The target is 5-hydroxyisourate hydrolase.

Target sequence: MSSLSSHILDTSNGMPASSIEIELMSFDSKQTLAVATSDDDGRASFDTTDLCNGDYTLRFYIKPYCIKNFGSSFFPLIEIHFCVDQKRHYHVPLLLSPFSFSSYRGS

Starting antibody Fv, each chain numbered sequentially: VH: QITLKESGPTLVKPTQTLTLTCSFSGFSLSDPFIRAGWIRQPPGKALEWLALIYPGGGASHTTSLKTRLTISKDTSKNQVVLTMTNMDPVDTATYYCARRDVDEDSGLTSFDIWGQGTTVTVSS VL: ELVLTQPPSVSAAPGQKVTISCSGSSSSFASLSVSWYQQLPGTAPKLLIYDNNKRPSGIPDRFSGSKSGTSATLGITGLQTGDEADYYCGTWDIKKYIGVFGGGTELTVL

Structure prediction before any mutation:
Amino acid sequence: MSSLSSHILDTSNGMPASSIEIELMSFDSKQTLAVATSDDDGRASFDTTDLCNGDYTLRFYIKPYCIKNFGSSFFPLIEIHFCVDQKRHYHVPLLLSPFSFSSYRGS
Amino acid sequence: QITLKESGPTLVKPTQTLTLTCSFSGFSLSDPFIRAGWIRQPPGKALEWLALIYPGGGASHTTSLKTRLTISKDTSKNQVVLTMTNMDPVDTATYYCARRDVDEDSGLTSFDIWGQGTTVTVSS
Amino acid sequence: ELVLTQPPSVSAAPGQKVTISCSGSSSSFASLSVSWYQQLPGTAPKLLIYDNNKRPSGIPDRFSGSKSGTSATLGITGLQTGDEADYYCGTWDIKKYIGVFGGGTELTVL
């Protein structure tokens, strides 16, 4: 069974983004599998959720953070879809700025 | 105008299962920003948070009642349902439904809109 | 589990200021946001303060909130007889994903 974590970095100031709620869902049905909130270091763990092979969605509820820190929110929410196809730890971070974001498969 | 309305039995017997429904008007439970929760208050006592349901149907429950509580939703009826098994006289309380709207700044940690509550008495 | 402790009761005369405290049993409370709810006799709770010190629309500025470390405070100035109510602090425990309410404080306006 695979494990999952995320990390949210505010690239406008180089600081972690805390207090962002993240929902882990199945990709096909959007069924909630777990919920986590980023800590003071911007980190979230889904360690209590074992991931079978398949497709998943991380949904980041970033709007309150964006309004507070950027003055507005261009993105109403952010979703990252990803595939689990071998047993490992998956790290799916969010790099967030006022008008762009990116992600990658980390370690 | 946004409203939440609790409905269900006002009297149940010990060991029975309680089912309460919360009906929402003025907004949709299919909205990805909406979470719905249940809070109870025994007569003359403090508020006790019971459960929360997320947009995808996942739930969290208060630790002490986790095995007795189920929360579900029917987005086509715009309703949230709380089921509590094995009722006991100590479960006599007013039961409130409430919402969190994480699209609002207040919704990350707070229930911004509450129903009027429904009083449930557990007595033989 | 995180426990929020409030004094059982407070009282003050009309026009005076009162404060209501909310203390968290765990250092983790220092990084959590606090909400305050007003429950008038026979009514449902109403959100009064969120995110430690912010007021929802329609809440007058004589209600204020603050938080320092593991302690939060609700302040009410210009006290009115209509402010007689129970007041609850609350938070969301981000490690357990559960809601927590304080024990409540009964405010009497003498």

All structures and binding effects here are computed rather than measured, and may be mistaken.

## Step 1: VH Gly56

There is reason to expect that VH Gly56→Lys makes binding much weaker than in the starting design, the initial reference. This CDR-H2 glycine hydrogen-bonds backbone to backbone with target Thr32, an approach that may leave little room for a side chain. The lysine variant cannot be placed reliably.

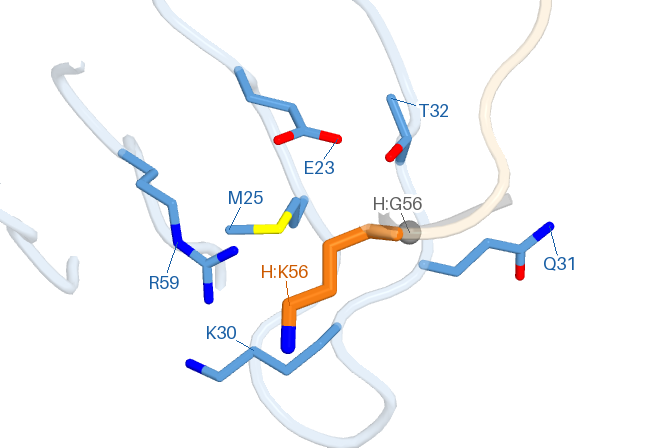
VH Gly56→Lys laid onto the reference pose, with the old residue in gray, the new in orange, and target residues including Glu23 and Thr32 in blue. In every panel, a dashed line is a polar contact in that particular model; the text goes by what most predictions agree on, which may be fewer bonds.

## Step 2: VH Pro32

The binder is changed by VH Pro32→Trp, and a large impairment of binding is predicted. In CDR-H1, the proline rests against target Leu77 while its backbone hydrogen-bonds to target Tyr61. Tryptophan yields no dependable pose.

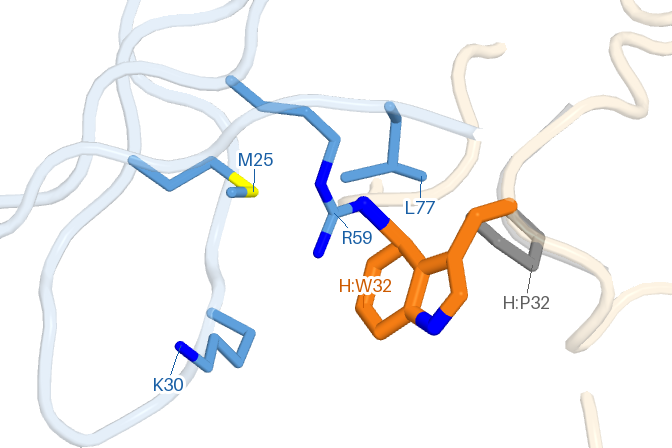
VH Pro32→Trp near target Met25, Lys30, Arg59 and Leu77.

## Step 3: VH Pro32

Modelled binding strength for VH Pro32→Gln seems far lower than for the reference. The pose is again uncertain. Since aromatic and polar replacements both fare badly, proline's compact, rigid ring may be what holds the loop against target Leu77.

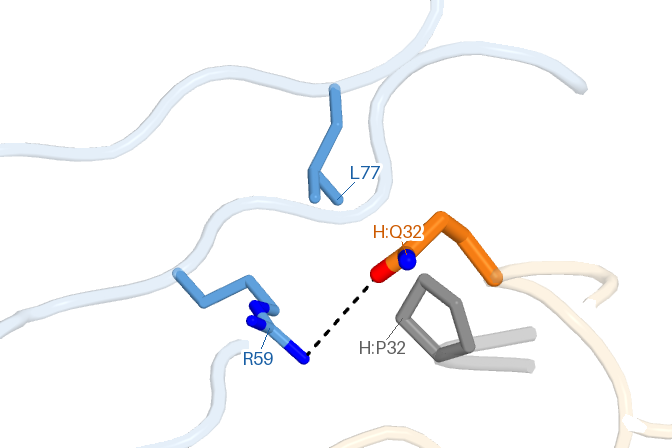
VH Pro32→Gln near target Arg59 and Leu77.

## Step 4: VH Leu108

The predicted affinity conferred by VH Leu108→Tyr trails that of the reference by a wide margin. This CDR-H3 leucine makes a nonpolar contact with target Pro64. Tyrosine may be too bulky, though its placement is too uncertain to tell.

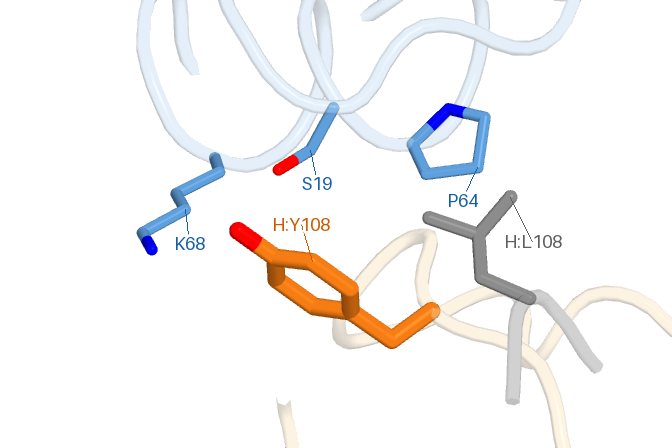
VH Leu108→Tyr laid onto the reference pose near target Ser19, Pro64 and Lys68.

## Step 5: VH Gly56 and Gly57

VH Gly56→Gln + Gly57→Thr is expected to make binding much weaker. In the reference, VH Gly56 bonds to target Thr32, which VH Gly57 only grazes. The variant has no convincing binding mode, and the effects of its two mutations cannot be separated.

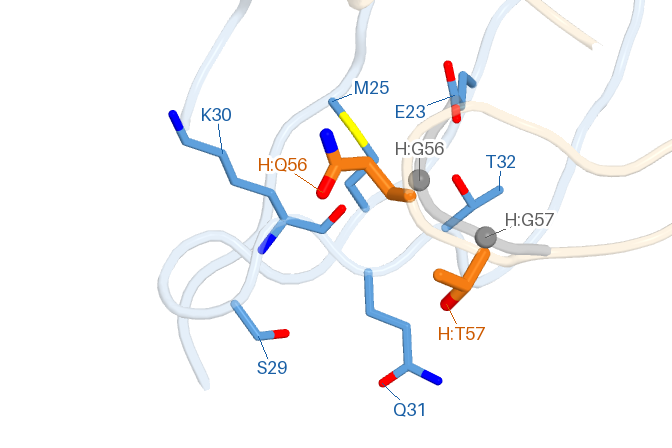
VH Gly56→Gln + Gly57→Thr near target Glu23, Lys30, Gln31 and Thr32.

## Step 6: VL Tyr97

The mutation is VL Tyr97→Leu, and what follows is a large predicted enhancement of binding. The CDR-L3 tyrosine lies against target Val35 and Ala36, whereas leucine keeps only the valine contact. A smaller aliphatic side chain may fit this nonpolar spot more easily, although the contacts alone do not explain the gain. This variant becomes the reference.

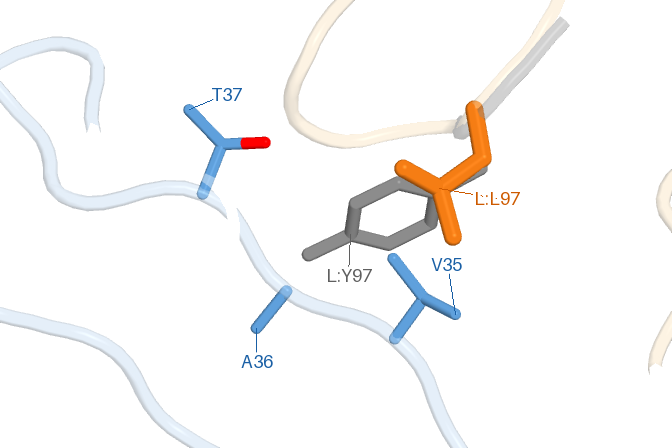
VL Tyr97→Leu beside target Val35, Ala36 and Thr37.

## Step 7: VH Gly56 and Val102

Computed binding strength for VH Gly56→His + Val102→Phe is far lower than for the reference. There, the glycine backbone bonds to target Glu23 as well as Thr32, while the CDR-H3 valine just reaches target Tyr61 and Pro64. No trustworthy pose emerges for the variant. Losing the glycine could suffice, given step 1, but phenylalanine may contribute.

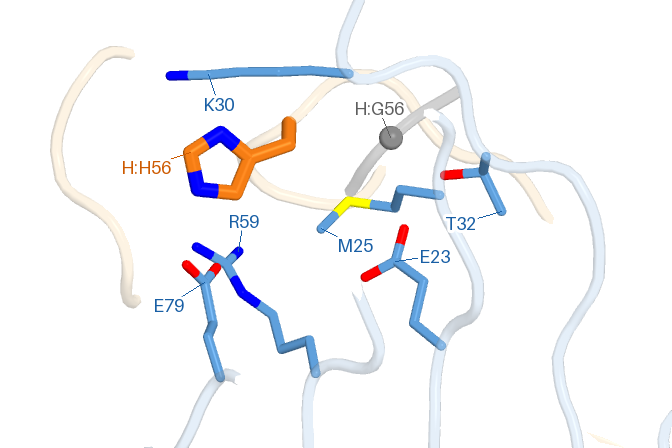
VH Gly56→His near target Glu23, Met25, Thr32 and Arg59.

## Step 8: VH Val102

The modelled affinity conferred by VH Val102→Ile exceeds that of the reference. A glancing contact with target Tyr61 becomes proper packing, plausibly because the extra carbon closes a small gap beside the ring. The VH Gly57 backbone also gains a hydrogen bond to target Thr32. The mutation joins VL Leu97 in the reference.

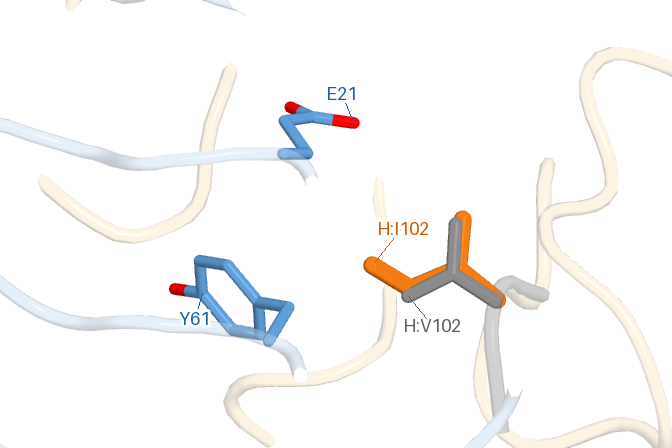
VH Val102→Ile beside target Glu21 and Tyr61.

## Step 9: VH Ile102

There is reason to expect that VH Ile102→Trp greatly weakens binding. Tryptophan trades target Tyr61 for Lys63, Pro64 and Ile67 on a target helix, while VH Pro55 picks up the tyrosine. The broader contact does not help, which suggests that a snug fit from this position onto target Tyr61 matters more.

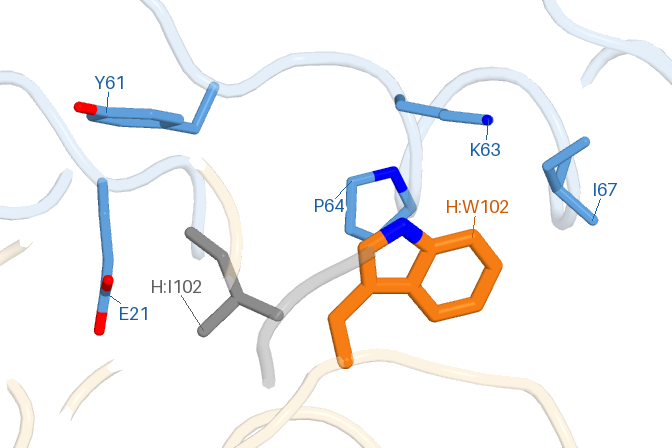
VH Ile102→Trp among target Tyr61, Lys63, Pro64 and Ile67.

## Step 10: VH Pro55

The binder is changed by VH Pro55→Leu, with severe impairment of predicted binding. Both residues only brush target Glu23, Thr32 and Arg59, and leucine loses a faint contact with target Tyr61. Neighbouring backbone hydrogen bonds disappear, from VH Gly56 to target Glu23 and from VH Gly57 and Gly58 to target Thr32, so proline probably shapes CDR-H2 for them. VL Lys54 also ends up near the like-charged target Lys68.

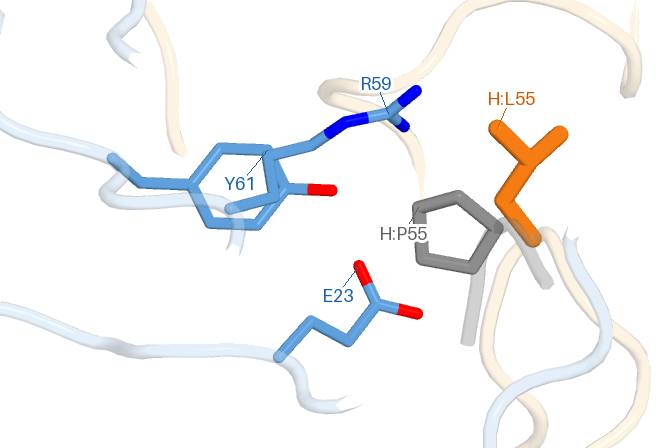
VH Pro55→Leu near target Glu23, Arg59 and Tyr61.

## Step 11: VH Arg35 and Gly107

Predicted binding for VH Arg35→His + Gly107→Trp seems far weaker than for the reference. The arginine forms a salt bridge with target Glu21 and leans on target Tyr61, while the glycine has no stable partner. Shorter, mostly neutral histidine would probably lose the bridge, but the pose is unresolved and neither mutation is tested alone.

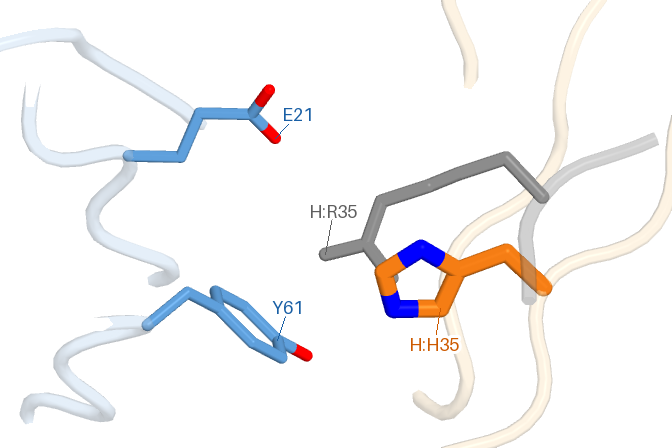
VH Arg35→His near target Glu21 and Tyr61.

## Step 12: VH Gly56

The computed affinity conferred by VH Gly56→Thr falls far behind that of the reference. Threonine still hydrogen-bonds to target Glu23 and Thr32 and adds packing against target Met25. However, the backbone-to-backbone pairing with Thr32 goes, as does the bond from VH Gly57. Glycine's close approach therefore appears hard to replace.

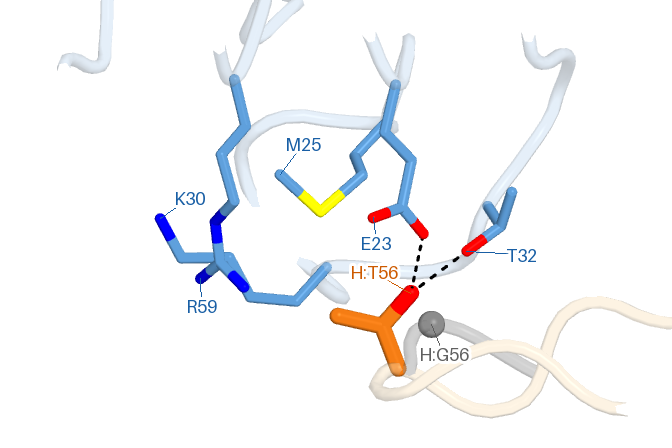
VH Gly56→Thr beside target Glu23, Met25 and Thr32.

## Step 13: VH Tyr54

VH Tyr54→Val is expected to make binding much weaker. This CDR-H2 tyrosine covers target Val35, the same residue that VL Leu97 touches. Valine may be too short to reach it, although the variant's position is uncertain.

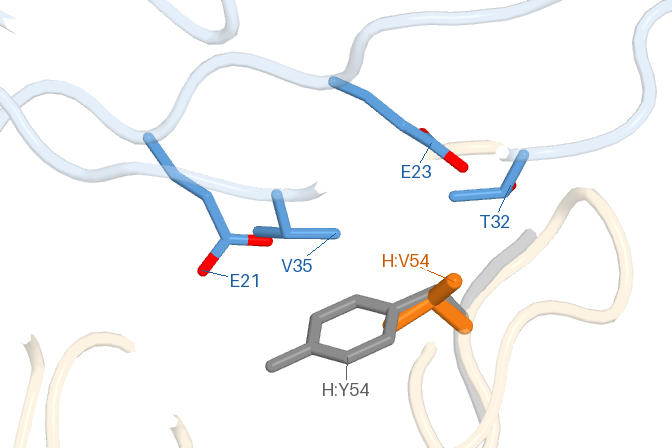
VH Tyr54→Val near target Glu21, Glu23, Thr32 and Val35.

## Step 14: VH Tyr54

The mutation is VH Tyr54→Ala, and a large impairment of modelled binding follows. Alanine offers target Val35 even less surface, and again no reliable pose results. Both truncations suggest a need for size, without showing that the ring itself is essential.

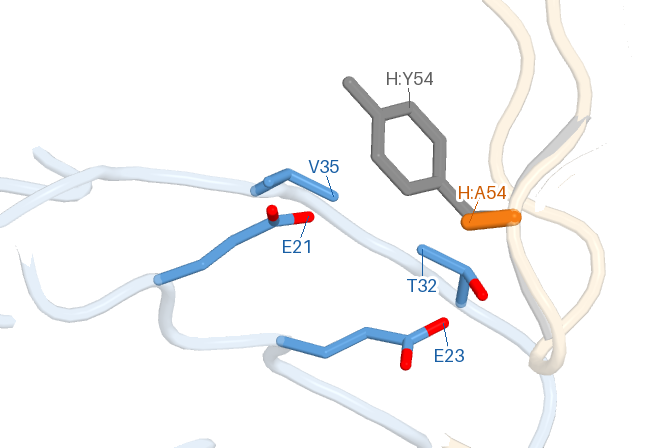
VH Tyr54→Ala laid onto the reference pose near target Glu21, Glu23, Thr32 and Val35.

## Step 15: VH Gly57 and Asp103

Predicted binding strength for VH Gly57→Ser + Asp103→Lys is higher than for the reference. Serine gives up the glycine's backbone bond to target Thr32 and only skims it. Lysine still lies against target Lys63 but loses aspartate's salt bridge. Elsewhere, VH Ser106 gains packing against target Pro64. That may offset the losses, but the contacts do not clearly explain the result, and neither mutation can be credited alone. Both are kept.

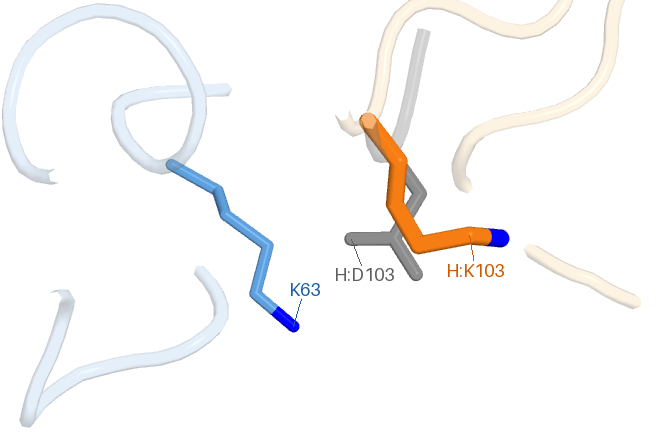
VH Asp103→Lys beside target Lys63.

## What the target wants

The best design carries VL Tyr97→Leu together with VH Gly57→Ser + Val102→Ile + Asp103→Lys. It is predicted to bind far better than the start, with a confidently modelled interface.

Its sequence: VH: QITLKESGPTLVKPTQTLTLTCSFSGFSLSDPFIRAGWIRQPPGKALEWLALIYPGSGASHTTSLKTRLTISKDTSKNQVVLTMTNMDPVDTATYYCARRDIKEDSGLTSFDIWGQGTTVTVSS VL: ELVLTQPPSVSAAPGQKVTISCSGSSSSFASLSVSWYQQLPGTAPKLLIYDNNKRPSGIPDRFSGSKSGTSATLGITGLQTGDEADYYCGTWDIKKLIGVFGGGTELTVL

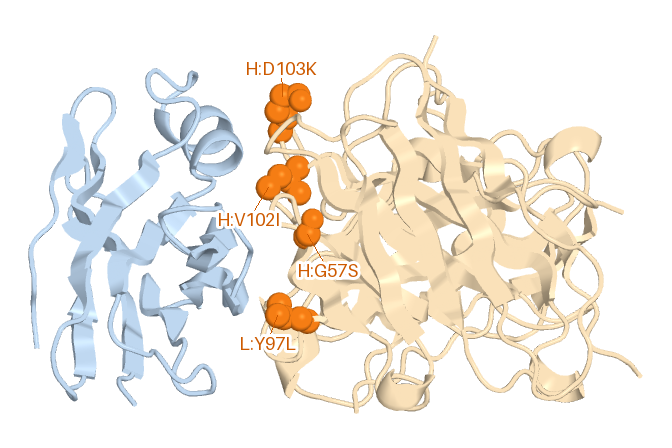
The whole final complex, with the target in pale blue, the binder in pale orange and side chains that differ from the start as orange spheres.

The predictions favor medium-sized aliphatic side chains at two positions: leucine at VL 97 against target Val35, and isoleucine at VH 102 against target Tyr61. They also favor the large VH Tyr54 over target Val35, and VH Pro32 against target Leu77. In CDR-H2, VH Pro55 and Gly56 appear to sustain backbone hydrogen bonding to target Glu23 and Thr32.

The best design retains the positive VH Arg35 opposite target Glu21, where VH Leu108 now also packs. VH Phe33 covers target Tyr61, Lys63 and Leu77, and VL Ile94 meets target Thr37, though neither is varied here. The salt bridge to target Lys63 seems dispensable, at least alongside VH Ser57.

The predictions argue against replacing VH Gly56, Pro32 or Pro55, shrinking VH Tyr54, or placing large aromatics at VH 102, VH 108 or VL 97.